# Mutating a nanobody against an Acinetobacter TetR regulator

The target is a TetR-family transcriptional regulator from Acinetobacter.

Target sequence: MAFNSHEDLRSYLIQTLIGFYQKITCVENAAFMRLVIERSQSDPELALYLHERGPEYVQKTIACALAQATQQGKINCSQPLHSAIMYFGILRNIEWKVTMGVPMKIDDQEILDHIEYCVDVFLNGHRIS

Starting nanobody, numbered sequentially along the chain: QVQLVESGGGLVQAGGSLRLSCAASGNISSILIMGWYRQTPGSQRELVATIRMKNSKYAGNTNYVDSVKGRFTISGDNAKNTVYLQMSSLKPEDTAVYYCNLVAIGGSPGGDPFYWGQGTQVTVSS

In silico complex, binder last:
Amino acid sequence: MAFNSHEDLRSYLIQTLIGFYQKITCVENAAFMRLVIERSQSDPELALYLHERGPEYVQKTIACALAQATQQGKINCSQPLHSAIMYFGILRNIEWKVTMGVPMKIDDQEILDHIEYCVDVFLNGHRIS
Amino acid sequence: QVQLVESGGGLVQAGGSLRLSCAASGNISSILIMGWYRQTPGSQRELVATIRMKNSKYAGNTNYVDSVKGRFTISGDNAKNTVYLQMSSLKPEDTAVYYCNLVAIGGSPGGDPFYWGQGTQVTVSS
């Protein structure tokens, strides 16, 4: 994917996390993730298969986007997969709470504030200097 | 079903002004971001401007691509779910189809939160 500006990349990263947030807070997705966790000890091949087609695939997609943005001179990202893992970690605390059934109040505006903050910190760490 | 209705495009001479509007309607529970992208034939869409639609401590936060800073102003009307792009000091290189973009959560559980308008043509003659 080609990015026409730093603001295109920023918007892409923010919107990708908004999409991820909607997916992980979906009741059906949370129930599925609990099933996968339950089965992981007795069927490790299933757990590996689902990891490769879900989390790892999405991380590789973002890693590719970061590498392309670096090639375009929009950012300086020397370790795209490492950075993609960190990027998706932004929502891991929320994903954990939802999957575990921890009671919490989720305000969509506060989540967006958090996402923007984290993406801006992430991009500042990948500045061209 | 979410619908975006764009208006305000047209032909204008260099140095002139236009105001684009985009109104969102339908089953939308949480509008977060609205914005404008533009596209010329043979190119990918590029971001022009975005604005936060709901108030928080960062209420009305705007972002612009560098090429339009100081010339374009994005604004929103939360009561009407409407975004505007005031374009001033227009240049021939601003000629493009301008697309409204909406980011909304909660309309479709687990679904795609991104919506696009049909586009409105802006042509700036030299």

Nothing here is measured: the structures are computed models, and each effect on binding is a prediction drawn from the modelled interface.

1. Phe114 to Asn. In the starting design, which is the first reference, this CDR3 ring lies against Gln15 and Gly19 on a target helix. The mutation is predicted to stabilize the complex, and the mutant becomes the reference. Asn114 gives up Gly19 but hydrogen bonds to Gln15. Elsewhere, the binder's Ile105 reaches the target's Gln22, while the binder's Asp66 comes near the like-charged target residue Glu7. Amides can both donate and accept hydrogen bonds, so asparagine is probably a better partner for Gln15 than a nonpolar ring is.

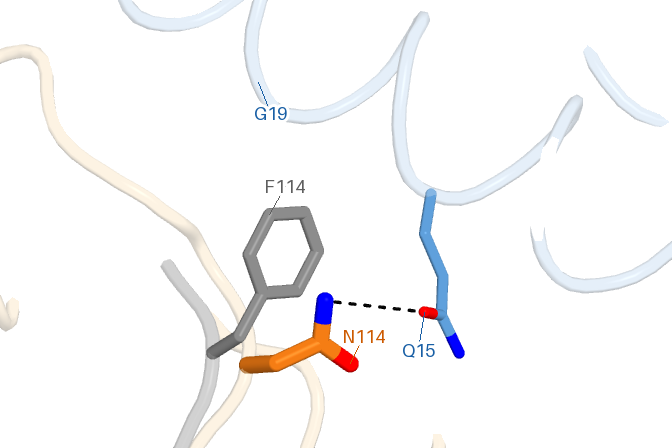
Phe114 to Asn beside Gln15 and Gly19, with the old side chain in gray, the new one in orange and target residues in blue. Here and below, any dashes link polar atoms that lie close in one sampled model; the text follows the consensus of the predictions, so the two can differ.

2. Asn114 to Gly. This removes the CDR3 amide that bonds to the target's Gln15. The mutant ranks far worse and is set aside. The model finds no reliable placement for the binder. Glycine offers neither the hydrogen bond of asparagine nor the surface of phenylalanine, and it may also loosen the loop.

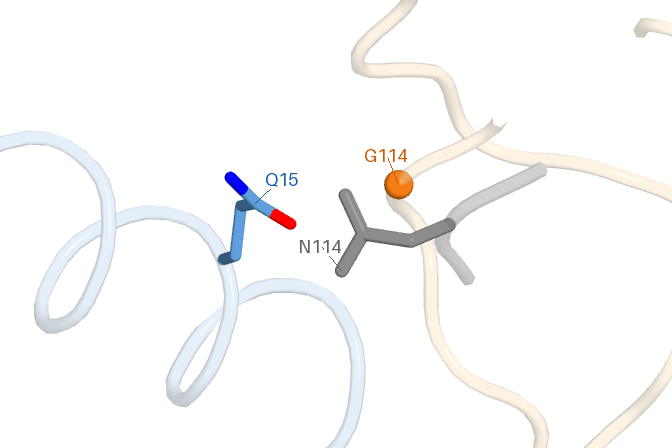
Asn114 to Gly, shown with the target's Gln15.

3. Arg52 to Asp. This CDR2 arginine forms salt bridges with the target's Asp113 and Glu116, hydrogen bonds to the side chain and backbone of Gln109, and rests against Leu112. The swap is computed to be strongly unfavorable, so the reference stands. No dependable arrangement of the complex emerges. A likely cause is repulsion, since the mutation puts a negative charge in front of an acidic patch.

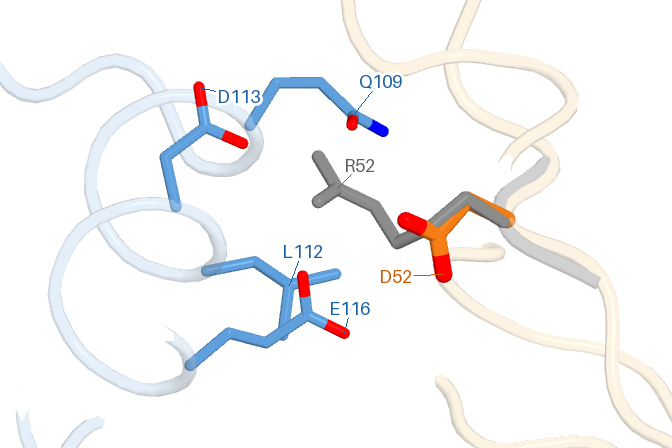
Arg52 to Asp, with the mutant laid onto the reference pose near the target's Gln109, Leu112, Asp113 and Glu116.

4. Pro113 to Arg. The binder's proline, in CDR3, sits against the target's Ile18 and Gly19. The mutant is a much poorer predicted binder and is dropped. Arg113 keeps Gly19 and bonds to the backbone of Gln15, but leaves Ile18. The binder's Val103 also loses Ile18, and its Leu32 loses Asp108. New hydrogen bonds from the binder's Gln44 and Ser56 do not compensate. Proline probably supplies a compact nonpolar surface and a loop rigidity that arginine cannot.

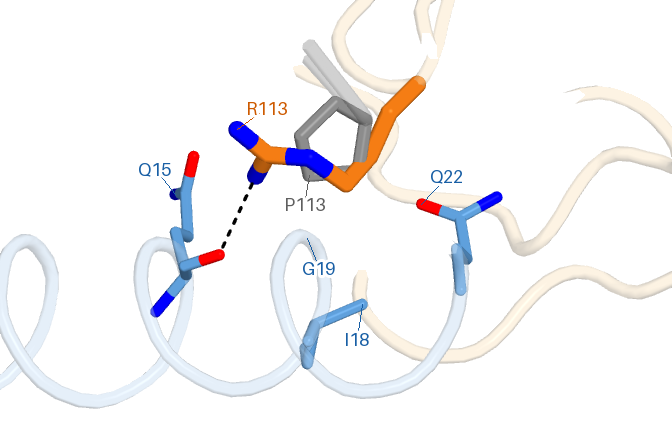
Pro113 to Arg, facing the target's Gln15, Ile18, Gly19 and Gln22.

5. Asn114 to His. The CDR3 asparagine paired with the target's Gln15 is exchanged for a polar ring. This is predicted to destabilize the complex severely, and Asn114 stays. The binder's position becomes uncertain. Size alone is an unlikely explanation, because the larger phenylalanine was accommodated. Histidine may instead present its polar atoms at the wrong distance or angle.

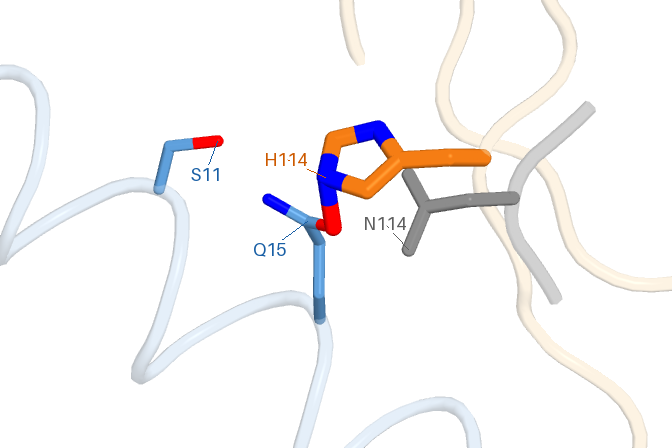
Asn114 to His, near the target's Ser11 and Gln15.

6. Arg52 to Gly. This deletes the CDR2 side chain that spans the target's Gln109, Leu112, Asp113 and Glu116. The mutant ranks far below the reference and is not kept. The model cannot settle on a binding mode. Glycine adds no negative charge, so the result suggests that the site needs contact from a side chain as well as freedom from repulsion.

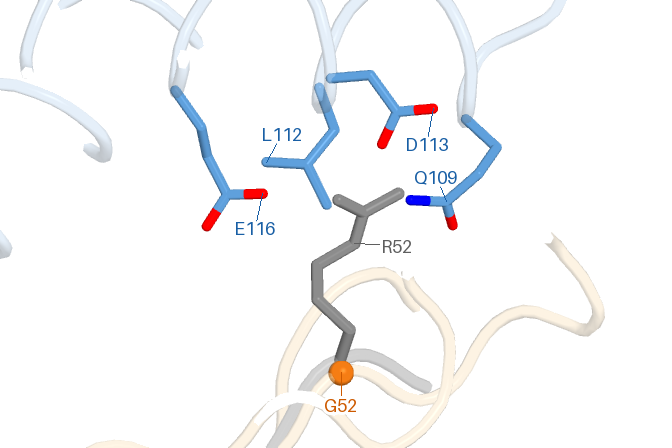
Arg52 to Gly, opposite the target's Gln109, Leu112, Asp113 and Glu116.

7. Leu32 to Ile. This CDR1 leucine touches the target's Ile18 and Asp108. Predicted binding is essentially unchanged, and the reference keeps its leucine. Ile32 leans on Leu112 instead. The binder's Ser56 and Tyr58 gain contact with Gln109 and Asp113, respectively, while its Arg52 loses the bond to the Gln109 backbone and its Ile105 leaves Gln22. The gains and losses appear to cancel.

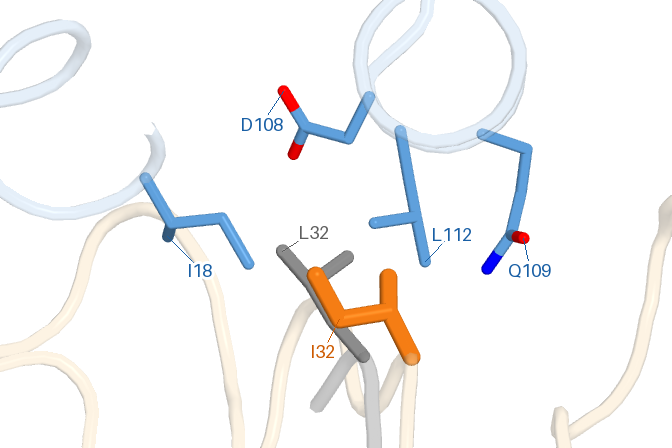
Leu32 to Ile, among the target's Ile18, Asp108, Gln109 and Leu112.

8. Arg52 to Val. A short, branched hydrocarbon replaces the CDR2 arginine that covers the target's Leu112 and bonds to Gln109, Asp113 and Glu116. The computed effect is highly unfavorable, and the mutant is discarded. It yields no trustworthy model of the complex. Valine could in principle suit Leu112, but it has no hydrogen bond donor for the surrounding polar groups, which may be the problem.

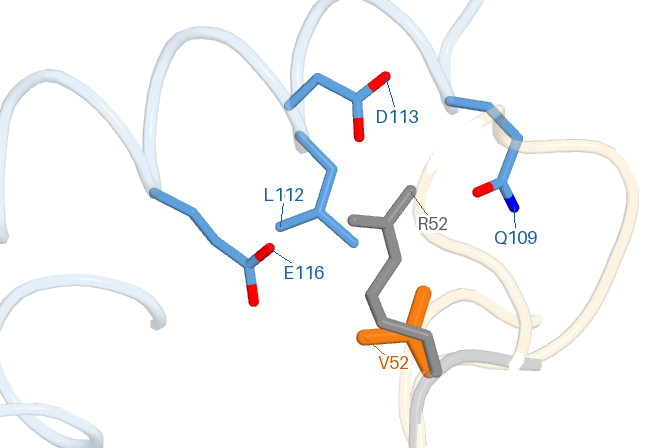
Arg52 to Val, with the mutant superposed on the reference pose beside the target's Gln109, Leu112, Asp113 and Glu116.

9. Val103 to Tyr. This CDR3 valine nestles against the target's Gln15 and Ile18. The mutant is a poorer predicted binder, so valine is retained. Tyr103 keeps both contacts and adds a hydrogen bond to Gln15. However, the binder's Asn114 loses its own bond to Gln15, and its framework residue Leu47 loses a backbone bond to Asp8. The large ring seems to gain its interaction by displacing others.

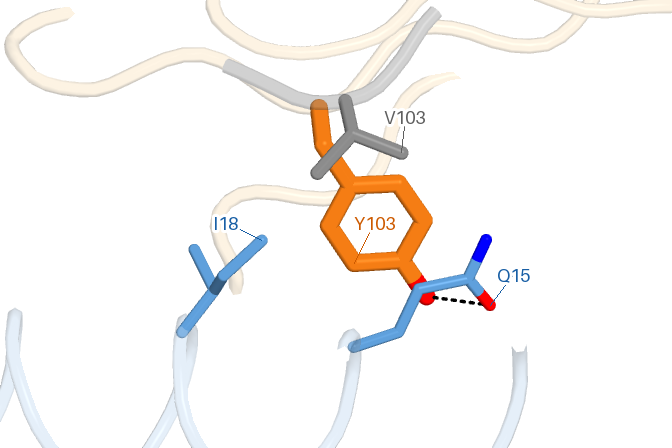
Val103 to Tyr, against the target's Gln15 and Ile18.

10. Val103 to Phe. The same valine, next to the target's Gln15 and Ile18, becomes a ring with no hydroxyl. The mutant ranks much worse, leaving the reference as it was. No well-defined complex is predicted. Phenylalanine presumably crowds the site as tyrosine does, without a hydrogen bond to offset part of the cost.

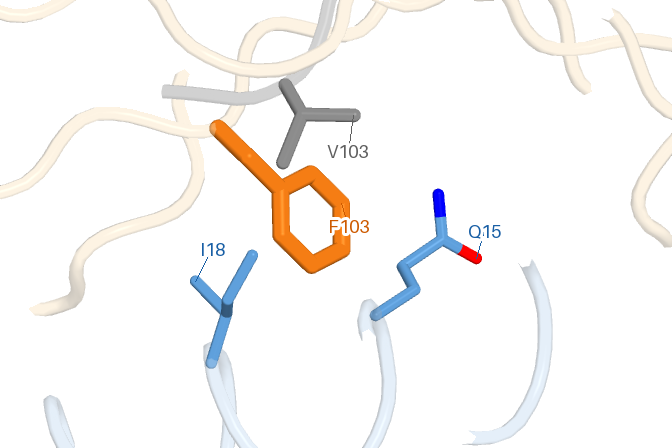
Val103 to Phe, with the target's Gln15 and Ile18.

11. Val103 to Glu. The nonpolar CDR3 contact with the target's Gln15 and Ile18 is replaced by an acid. The mutation is predicted to destabilize the complex greatly and is rejected. The model again fails to place the binder with any certainty. Burying a carboxylate beside Ile18 would strip it of water without supplying a countercharge. Together, the mutants at this position suggest that it suits a small nonpolar side chain.

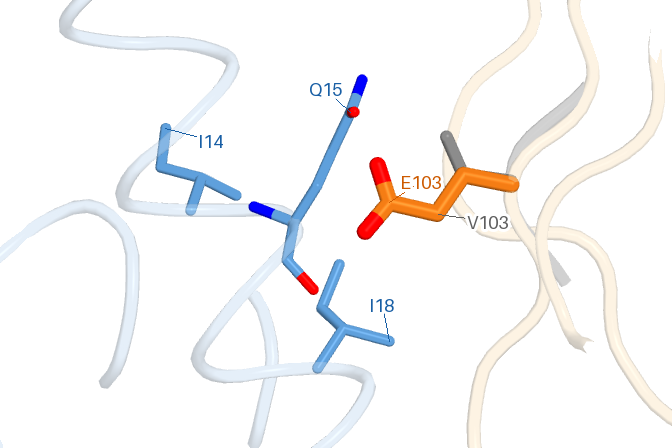
Val103 to Glu, with the mutant overlaid on the reference pose near the target's Ile14, Gln15 and Ile18.

12. Arg52 to Asn. A short, neutral amide replaces the CDR2 arginine, which contacts the target's Gln109 and Leu112 and pairs with Asp113 and Glu116. The mutant is a far better predicted binder and becomes the reference, carrying Asn52 and Asn114. Asn52 keeps Leu112 and hydrogen bonds to Glu116. The neighboring binder residue Lys54 now lies against Gln109 and Leu112, and the backbone of Asn55 bonds to Gln109. In CDR3, Ile105 loses the target's Tyr21 and Asp108. The salt bridges are evidently dispensable. A shorter side chain may let CDR2 settle closer to the helix, provided that it can still donate a hydrogen bond, which the side chains of aspartate, glycine and valine cannot.

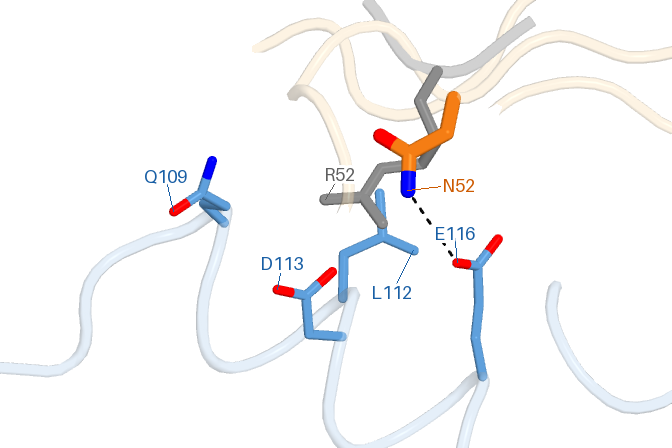
Arg52 to Asn, beside the target's Gln109, Leu112, Asp113 and Glu116.

13. Leu32 to Ile. This CDR1 mutation is now made alongside Asn52, with the leucine still touching the target's Ile18 and Asp108. Here it is computed to be very unfavorable, and Leu32 remains. Ile32 contacts Ile18 and Leu112, and the binder's Ile105 regains Tyr21 and Asp108. However, the binder's Leu47 no longer rests on Glu7 and Asp8, and its Asn55 loses the bond to Gln109. Such distant changes suggest that the whole binder shifts. A mutation that is neutral in one background can be costly in another.

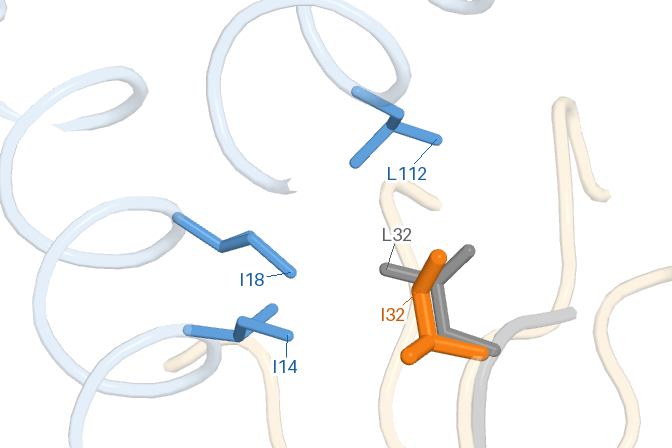
Leu32 to Ile, with the earlier binder laid onto the new pose near the target's Ile14, Ile18 and Leu112.

14. Ile33 to Leu. The next residue in CDR1 rests on the target's Leu112. The mutant ranks far worse and is not carried forward. Leu33 still touches Leu112, and the binder's Ile105 picks up Tyr21, so the contacts do not explain the drop. Isoleucine branches closer to the backbone, which may matter for the shape of the loop.

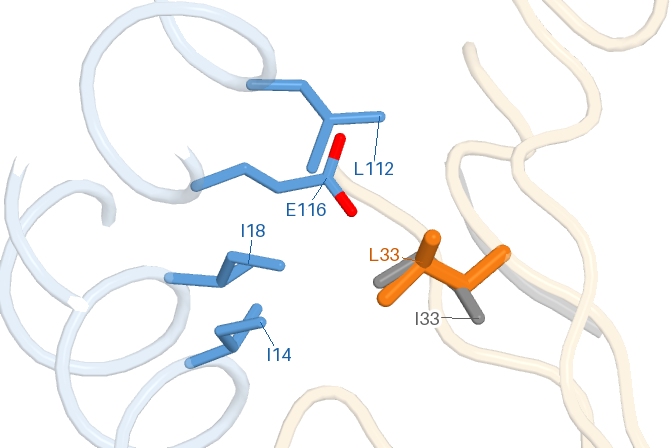
Ile33 to Leu, near the target's Ile14, Ile18, Leu112 and Glu116.

15. Ser108 to Gly. This CDR3 serine only grazes the target's Gln22. The mutant is a much poorer predicted binder, and the serine is kept. Gly108 has no consistent contact with the target. The binder's Tyr58 loses Asp113, while its Ile105 gains Tyr21. These small changes hardly account for the result, though another glycine in a glycine-rich loop may make it too flexible.

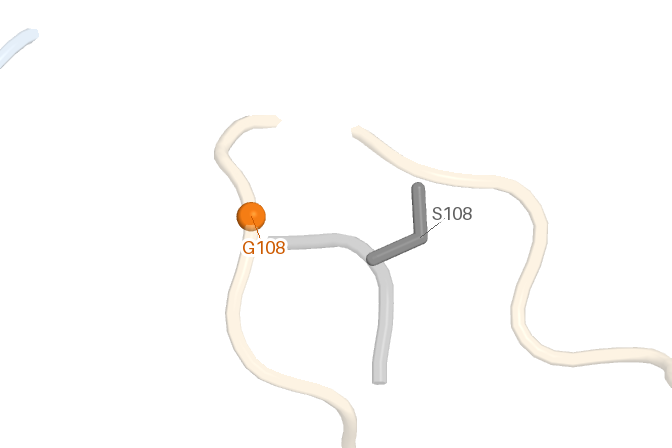
Ser108 to Gly, with no target residue close enough to be drawn.

16. Asn101 to Ser. At the base of CDR3, this asparagine makes only marginal contact with the target's Gln15. Shortening it is predicted to destabilize the complex sharply, so the reference holds. The binder no longer has a well-determined position. So faint a contact is an unlikely cause by itself, and Asn101 may instead support the loop.

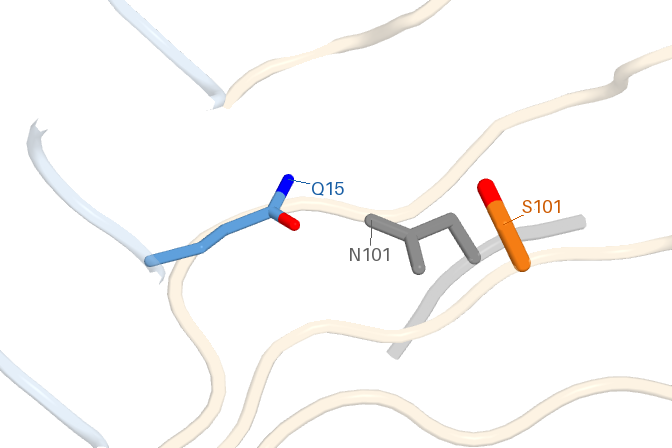
Asn101 to Ser, shown with the target's Gln15.

17. Lys57 to Ile. This CDR2 lysine lies along the target's Gln109, and its backbone hydrogen bonds to Asp113. The mutation is computed to be strongly unfavorable and is not adopted. Ile57 makes no lasting contact with the target. The binder's Lys54 loses Leu112 and its Asn55 loses the bond to Gln109, although Ile105 gains Tyr21. A branched, nonpolar residue probably disturbs the CDR2 conformation that fits this acidic helix.

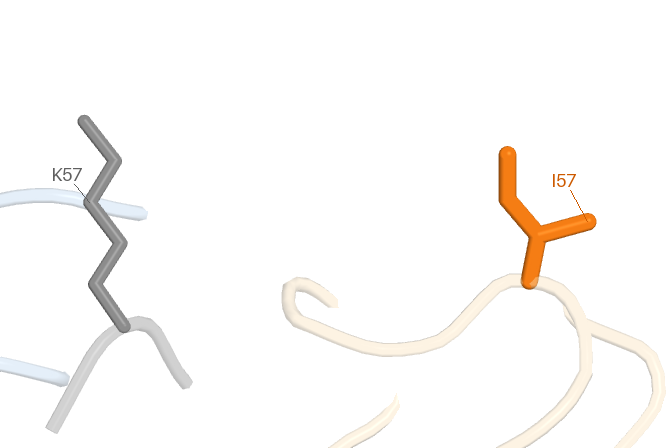
Lys57 to Ile, with the earlier binder laid onto the new pose and no target residue near enough to be drawn.

18. Ser56 to Gly. This CDR2 serine hydrogen bonds to the target's Asp113. The mutant ranks worse, and the reference is unchanged. Gly56 does not engage the target consistently. The binder's Lys54 leaves Gln109 and Leu112, and its Tyr58 leaves Asp113. In exchange, its Gln44 makes a backbone bond to Asn4, and Ile105 regains Tyr21 and Asp108. The serine seems to help hold the rest of CDR2 against the helix.

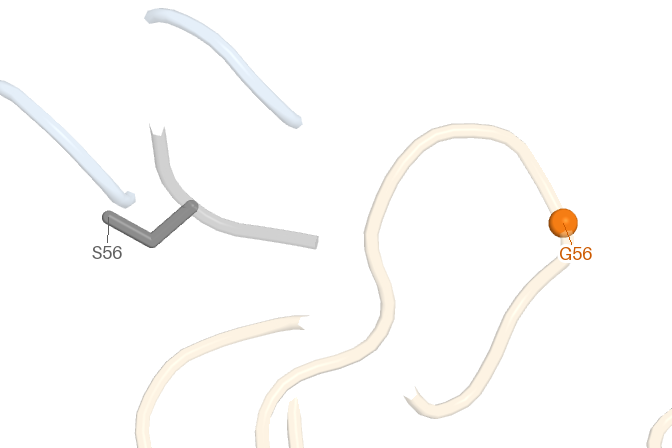
Ser56 to Gly, with the earlier binder superposed on the new pose and no target residue within drawing range.

The best design is the mutant from paragraph 12, which combines Phe114 to Asn with Arg52 to Asn. It is a far better predicted binder than the starting nanobody, and its interface is modelled with confidence.

Final sequence: QVQLVESGGGLVQAGGSLRLSCAASGNISSILIMGWYRQTPGSQRELVATINMKNSKYAGNTNYVDSVKGRFTISGDNAKNTVYLQMSSLKPEDTAVYYCNLVAIGGSPGGDPNYWGQGTQVTVSS

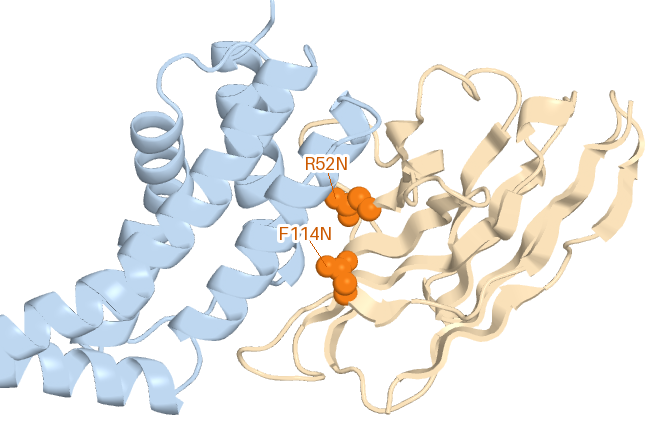
The whole final complex, with the target in pale blue, the binder in pale orange and the side chains that differ from the start as orange spheres.

The predictions favor a binder that engages two helical stretches of this target. Along the stretch from Gln15 to Gln22, they favor an amide at binder position 114 to pair with Gln15, and compact nonpolar residues, Val103 and Pro113, over Ile18. The backbone of the binder's Gly106 and Gly111 bonds to Gln22.

Along the stretch from Asp108 to Glu116, they favor a short, neutral donor at binder position 52 for Glu116, a serine at 56 for Asp113, and a lysine at 57 beside Gln109. In CDR1, Leu32 covers the target's Ile18 and Asp108, and Ile33 covers Leu112; in the final design, neither tolerates even its isomer. The framework adds contacts near the target's N-terminus, including those of Leu47 with Glu7 and Asp8, but no mutant tests them directly.

The changes to avoid are rings or an acid at 103, arginine at 113, glycine or histidine at 114, and aspartate, valine or glycine at 52. The predictions also favor keeping the binder's Asn101 and Ser108, which seem to matter more than their slight contacts with the target would suggest.